Minibinder design against a Bacteroidota TlpA family reductase

The target was a TlpA family protein disulfide reductase from a Bacteroidota bacterium. Its binding site was made up mostly of loops, with aromatic and charged side chains lying beside stretches of exposed backbone.

Target sequence: MRYLALLSGLYLFAQPEKYPPAQQFPKFLLYTLDGKPFTDRELPPAARGRIVIFFDPYCDHCQKQATFFQEKADQLKGIQLIWVSTETSEAIQKFKETYLKGLPQSIVLRDKDFKFDGFFGYSVAPTIYVYDAAGKLRGVYREEVEVSTLLRGL

Starting binder, 89 residues: QENRALSPEVLRIIFRIVFELHYRGDEEASDFYFRFLQIYERGSEEAPEEMREAVEELEEAYERFKKRHPEGDYSEIDSLLEKLRKLLQ

Predicted complex (target, then binder):
């Protein structure tokens, strides 16, 4: 076990590895802001890949992340932005109207059942998952991050 | 009614507190988030009491954090905690 402990779950079970990042873009069940079920099968095609942002409408760092995307909106063509929050539809809608207005490619979803971590991985607000066009995970960031950094995996 | 400790509103308030503490540099915030999420997902008969105990521990950690950072503005977190306490009664 000592040598295999480099790969062993014994060192990992005390860490947030219970929700490891999904290495391939996962199947999920989330909801639109008006309460309709929304799954991965309803996503439009994404030519360059997908960026999934777990957020909290009340979090300044999440608001800052949205500003980073707006400042670089011309570099996001073909990249799908998927915003997910556990908050109420009203709070999420207010965030969308205030901070996502310049990002029309954004898809905004609610995790009303607290299942997001099981689909994508252990997440604080904000947590950002970058998936390439083949659906492979290229990066996980548990803080606000510059768009140039996010695009390096695409 | 008794499961107000397991209501989505309780968990959302807890997450607002934990995320704010995380960004203020609280080293314990991630462990609390994970613990609350696990209690909620299990949904056992013991989960309401486990949630109350975890909230008590979060409050103790918050008092320790405030002592380390006495010059902070805690009005928002204090307000969220008061709302949380009402829901857990």
């Amino acid at each position: 076990m000592r040598y295999l402990a480099l790969l062993s779950g014994l060192y990992l079970f005390a860490q947030p590895e219970k929700y490891p990042p999904a290495q391939q873009f996962p199947k999920f069940l989330l909801y639109t802001l008006d309460g309709k079920p929304f799954t991965d099968r309803e996503l439009p095609p994404a030519a360059r890949g997908r960026i999934v942002i777990f957020f909290d409408p009340y979090c300044d760092h999440c608001q800052k992340q949205a500003t980073f995307f707006q400042e670089k909106a011309d570099q996001l063509k073909g990249i799908q932005l998927i915003w997910v929050s556990t908050e109420t539809s009203e709070a999420i809608q207010k965030f969308k109207e205030t901070y996502l207005k310049g990002l029309p490619q954004s898809i905004v979803l609610r995790d009303k059942d607290f299942k997001f971590d099981g689909f994508f991985g252990y997440s604080v607000a904000p947590t950002i998952y970058v998936y390439d066009a083949a659906g492979k995970l290229r990066g996980v960031y548990r803080e606000e991050v510059e768009v140039s950094t996010l695009l390096r995996g695409l | 009614q008794e499961n107000r400790a397991l209501s989505p509103e309780v968990l959302r308030i807890i997450f607002r507190i934990v995320f704010e503490l995380h960004y203020r540099g609280d080293e314990e915030a991630s462990d609390f988030y994970f613990r609350f999420l696990q209690i909620y997902e299990r949904g056992s008969e013991e989960a309401p009491e486990e949630m109350r105990e975890a909230v008590e521990e979060l409050e103790e950690a918050y008092e320790r954090f405030k002592k380390r950072h006495p010059e902070g503005d805690y009005s928002e977190i204090d307000s969220l905690l008061e709302k949380l306490r009402k829901l857990l009664q």

The binder met the site with its second helix, which ran from target F114 past E87 to H61, and its third, which faced target K18, Y19, D117 and Y122. All structures and binding outcomes here were predicted by computation, and none was measured. Each design was made from, and compared with, the best one so far, called the template.

The replacement R12H scored far below the starting template. Binder R12, on helix 2, had rested against target T86 and E87, close to the like charge of target R110. With histidine the complex could not be modelled reliably, so its contacts were unknown. A short, mostly neutral ring may be a poor substitute for a long cation beside E87.

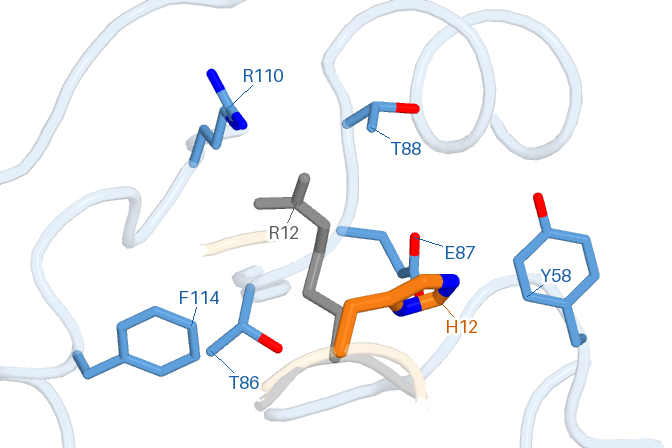
R12H overlaid on the template's pose near target T86, E87 and R110, with the old side chain gray, the new one orange and target residues blue. These views use one predicted model apiece and draw its polar contacts as dashes; a bond that most other predictions lack is treated as absent in the text.

Y23F underperformed in silico. Binder Y23, further along helix 2, had touched target H61, A125 and P126 and formed a hydrogen bond to the A125 backbone. Phenylalanine keeps the ring but lacks the hydroxyl, and it gave no dependable binding pose. This suggested that the position needed a polar group to meet the backbone.

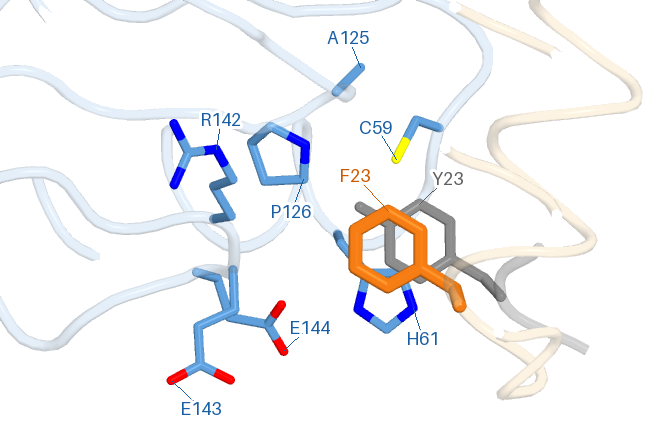
Y23F with target H61, A125 and P126.

Y23H was predicted to be advantageous and became the template. Histidine gave up the tyrosine's packing against target A125 and P126, but still touched H61 and kept the hydrogen bond to the A125 backbone. A smaller ring able to donate that bond may fit this spot more comfortably.

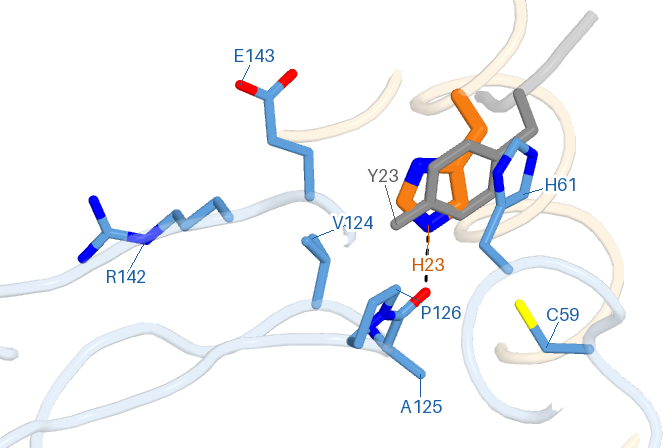
Y23H with target H61, A125 and P126.

D31V was predicted to be very damaging. Binder D31, on helix 3, had no persistent contact with the target, and the valine design could not be placed with confidence, so contacts did not explain the result. Swapping a charge for a greasy, β-branched side chain may have disturbed the binder itself.

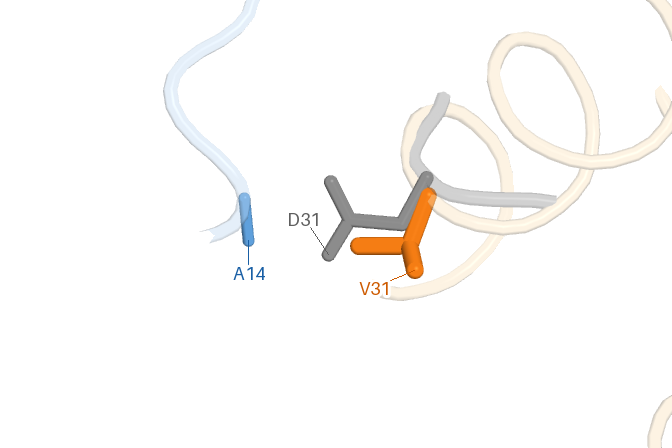
D31V overlaid on the template's pose, with target A14.

R12I scored far below the template. By this point binder R12 lay against target E87 and F114 and formed a salt bridge with E87. Isoleucine cannot make that bridge, and like histidine it left the pose uncertain. Both results pointed to a need for arginine's reach and charge, despite the nearby target R110.

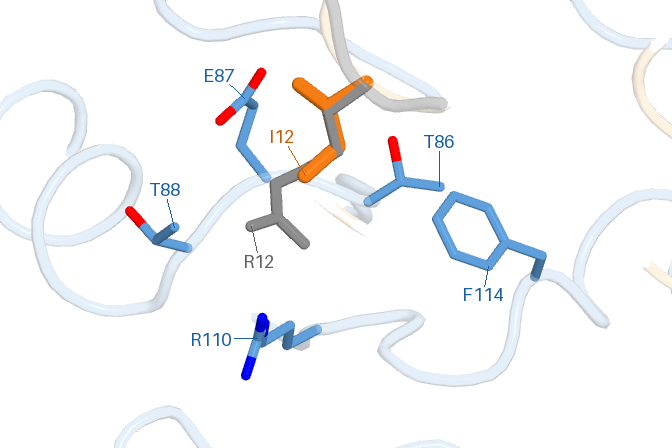
R12I overlaid on the template's pose, with target E87, R110 and F114.

P8I underperformed the template in silico. Binder P8, near the start of helix 2, sat against target F114. Isoleucine did the same, but binder R12 lost its own contact with that ring. Proline suits the first turn of a helix, and a branched side chain may have shifted how this end met the target.

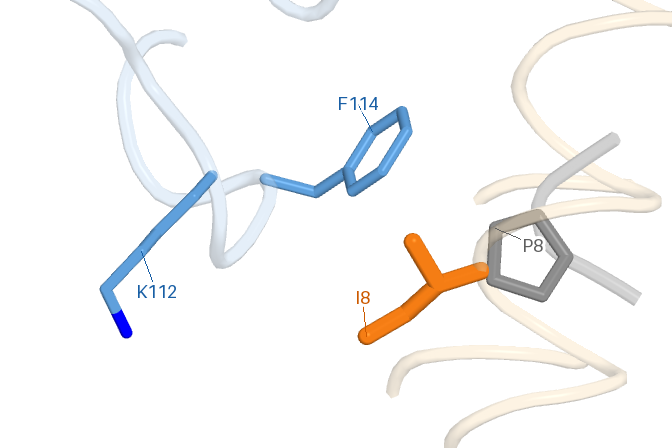
P8I with target K112 and F114.

Q38E scored above the template and was carried forward. At this helix 3 position, glutamine and glutamate alike only grazed target K18, and binder E41 lost its hydrogen bond to target Y19. The contacts therefore did not account for the gain, although a negative charge near the lysine could have added some longer-range attraction.

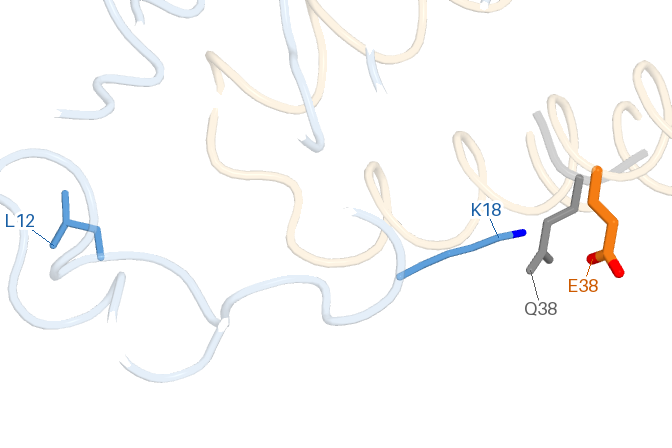
Q38E with target L12 and K18.

L37N fell far below the template in the predictions. Binder L37, on helix 3, had lain against target Y19, and asparagine made a hydrogen bond to that tyrosine instead. The new bond apparently did not repay the loss of nonpolar packing on an aromatic ring. Asparagine is also a much weaker helix former than leucine.

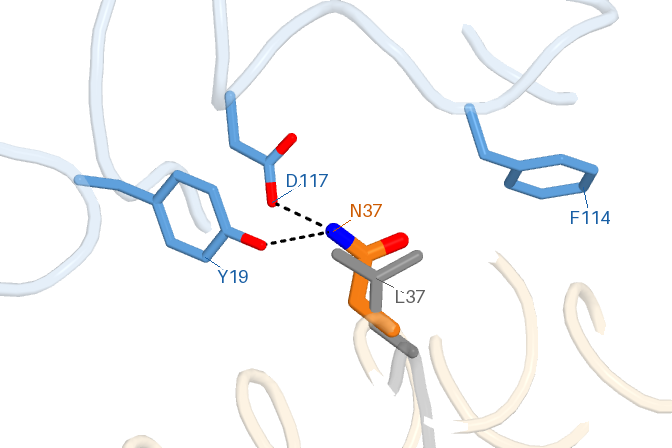
L37N with target Y19, F114 and D117.

H23S was predicted to be damaging. Serine only brushed target H61 and lost the histidine's hydrogen bond to the A125 backbone. Elsewhere, binder R12 gained contact with target T88 but lost its salt bridge to E87, and binder F19 picked up target D56. Serine is polar, but it was probably too short to do the histidine's job.

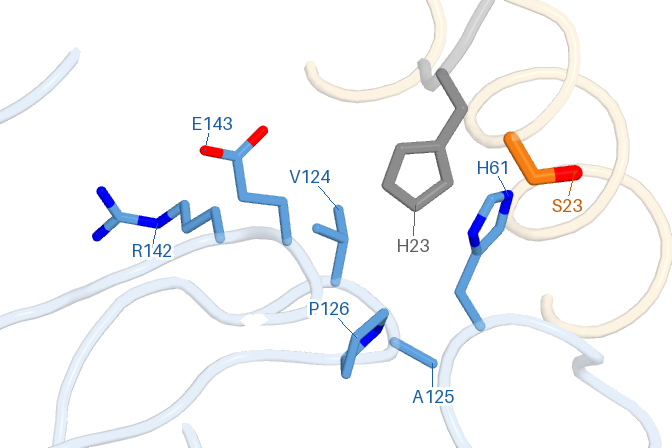
H23S with target H61, V124 and A125.

P8V scored below the template. Valine kept the proline's contact with target F114, while binder R12 lost both that ring and its salt bridge to target E87, gaining a hydrogen bond to the T86 backbone. Both β-branched replacements at position 8 had thus drawn R12 off F114, suggesting that proline helped to position the arginine.

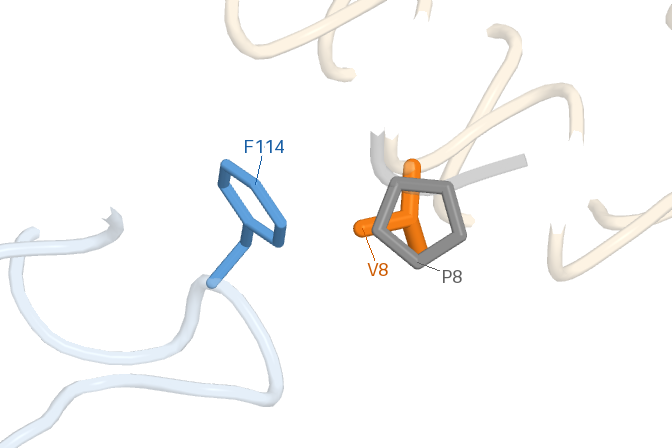
P8V with target F114.

S30W underperformed in silico. Binder S30, on helix 3, had touched target Y122, and tryptophan extended this to V124 and R142. Binder Y33 gained a hydrogen bond to the target S123 backbone, and binder E41 gained a salt bridge to target K18 and a hydrogen bond to Y19. However, binder R12 lost its bridge to target E87. The bulky ring may have nudged the binder into a less favorable fit overall.

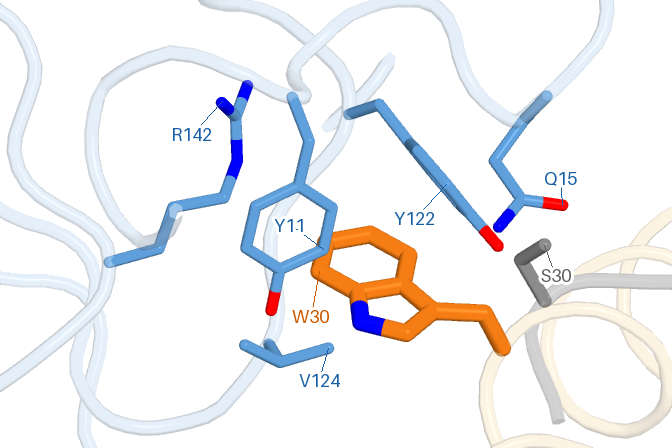
S30W with target Y122, V124 and R142.

The reversion H23Y scored below the template. Tyrosine touched target H61, A125 and P126 and hydrogen-bonded to the backbone of both A125 and P126, a wider footprint than histidine's. The contacts alone did not explain the drop, but it agreed with the earlier comparison of these two residues.

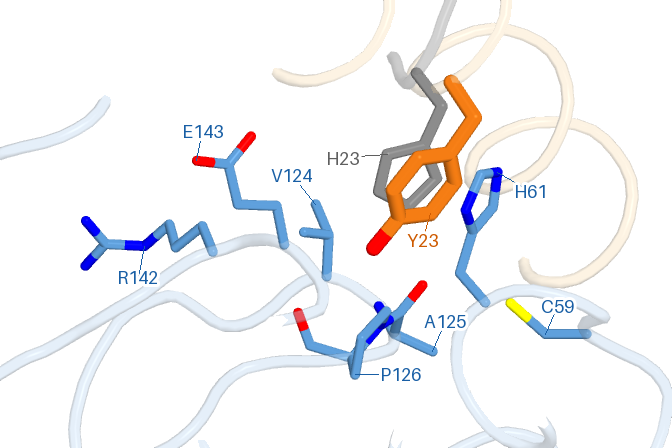
H23Y with target H61, A125 and P126.

V18I outperformed the template in silico and took its place. Neither valine nor isoleucine at this helix 2 position made steady contact with the target, so the interface offered no explanation. The slightly larger side chain may have improved packing within the binder.

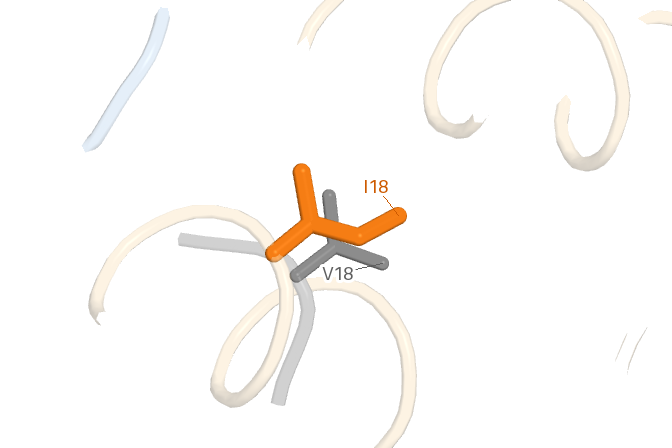
V18I, with no target residue close enough to be drawn.

Y33R was predicted to be advantageous and was adopted. Binder Y33, on helix 3, had rested on target D117 and Y122, with a hydrogen bond to D117. Arginine formed a salt bridge with D117, stayed against Y122, and reached S123, hydrogen-bonding to its backbone. Binder L37 also gained contact with D117. A long cation seemed well suited here, since it can lie along an aromatic ring while pairing with both an acid and a backbone carbonyl.

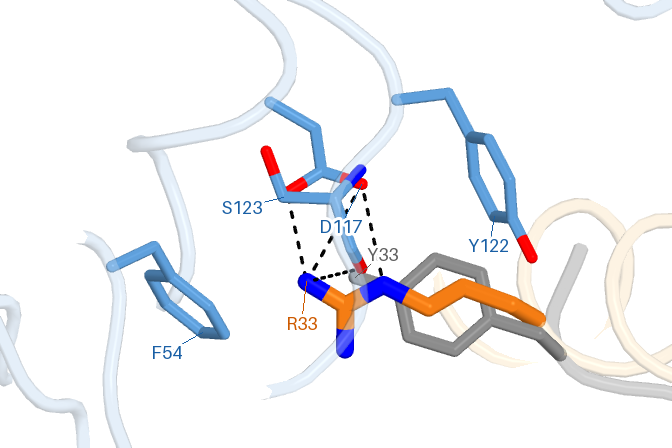
Y33R with target D117, Y122 and S123.

F15T scored below the template. Binder F15, on helix 2, had packed against target F114, whereas threonine made only glancing contact with F114 and T86. Binder P8 lost F114 too, R12 lost its salt bridge to target E87, and R33 lost its packing on target S123. New contacts from binder R12 to target T86 and T88, and from binder H23 to target C59, did not compensate. The large ring probably anchored the hydrophobic cluster around F114.

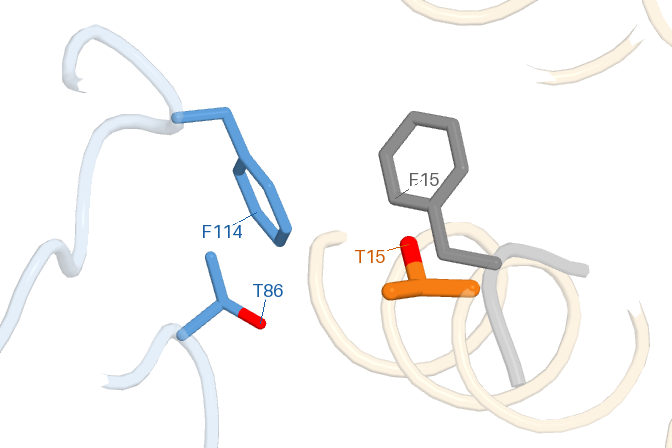
F15T with target T86 and F114.

A29P was predicted to be damaging. Binder A29, on helix 3, had only just reached target Y122, and proline made no lasting contact. So light a contact seemed unlikely to be the whole cause. Proline lacks a backbone NH and restricts the chain, which may have distorted the helix presenting S30 and R33.

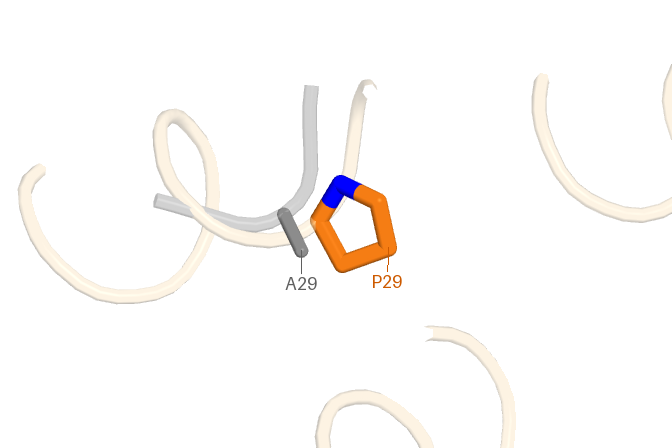
A29P, with no target residue close enough to be drawn.

R16K was predicted to be tolerated, scoring about level with the template, and was not adopted. Binder R16, on helix 2, had lain against target D56 and Y58. Lysine left Y58 and formed salt bridges with D56 and E87. The added charge pairing may have roughly offset the lost packing.

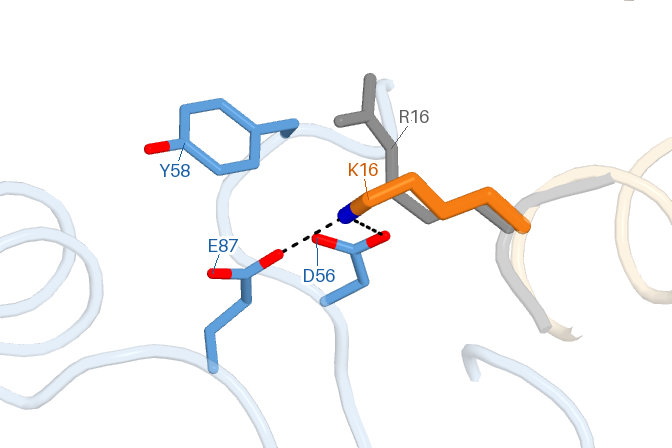
R16K with target D56, Y58 and E87.

The best design overall carried V18I/Y23H/Y33R/Q38E. It scored far above the starting binder, and its interface was predicted with confidence.

Final sequence: QENRALSPEVLRIIFRIIFELHHRGDEEASDFRFRFLEIYERGSEEAPEEMREAVEELEEAYERFKKRHPEGDYSEIDSLLEKLRKLLQ

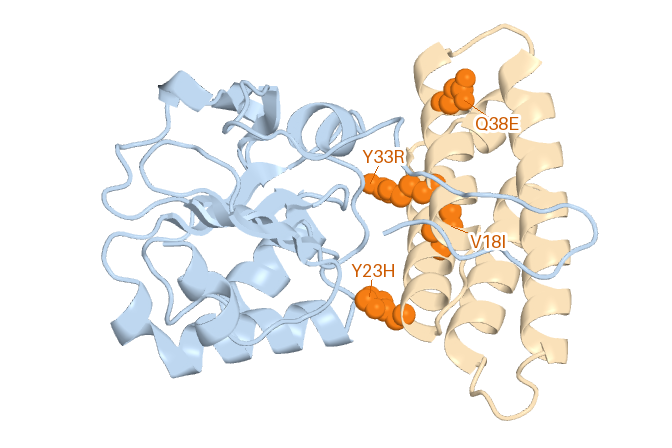
The final complex, with the target pale blue, the binder pale orange and the side chains that differ from the start as orange spheres.

The predictions favored a binder that surrounded target F114 with nonpolar side chains, including proline at 8 and phenylalanine at 15, and that set leucine at 37 against target Y19. They favored arginine at 12 and 33, paired with target E87 and D117, and accepted either arginine or lysine at 16 beside target D56. At 23 they preferred histidine, a compact ring that could hydrogen-bond to the target A125 backbone. Isoleucine at 18 and glutamate at 38 helped for less clear reasons. Binder L11 and Y40 also met target F114, F19 met F54, V124 and A125, H22 met V124 and the R142 backbone, and F34 met K18, Y19 and Y122, but these positions were never varied.

The changes to avoid, by these predictions, were shorter uncharged residues at 12, small polar ones at 15 or 37, β-branched ones at 8 or 31, proline at 29, tryptophan at 30, and phenylalanine, serine or tyrosine at 23. A wider set of contacts was not in itself a sign of better predicted binding.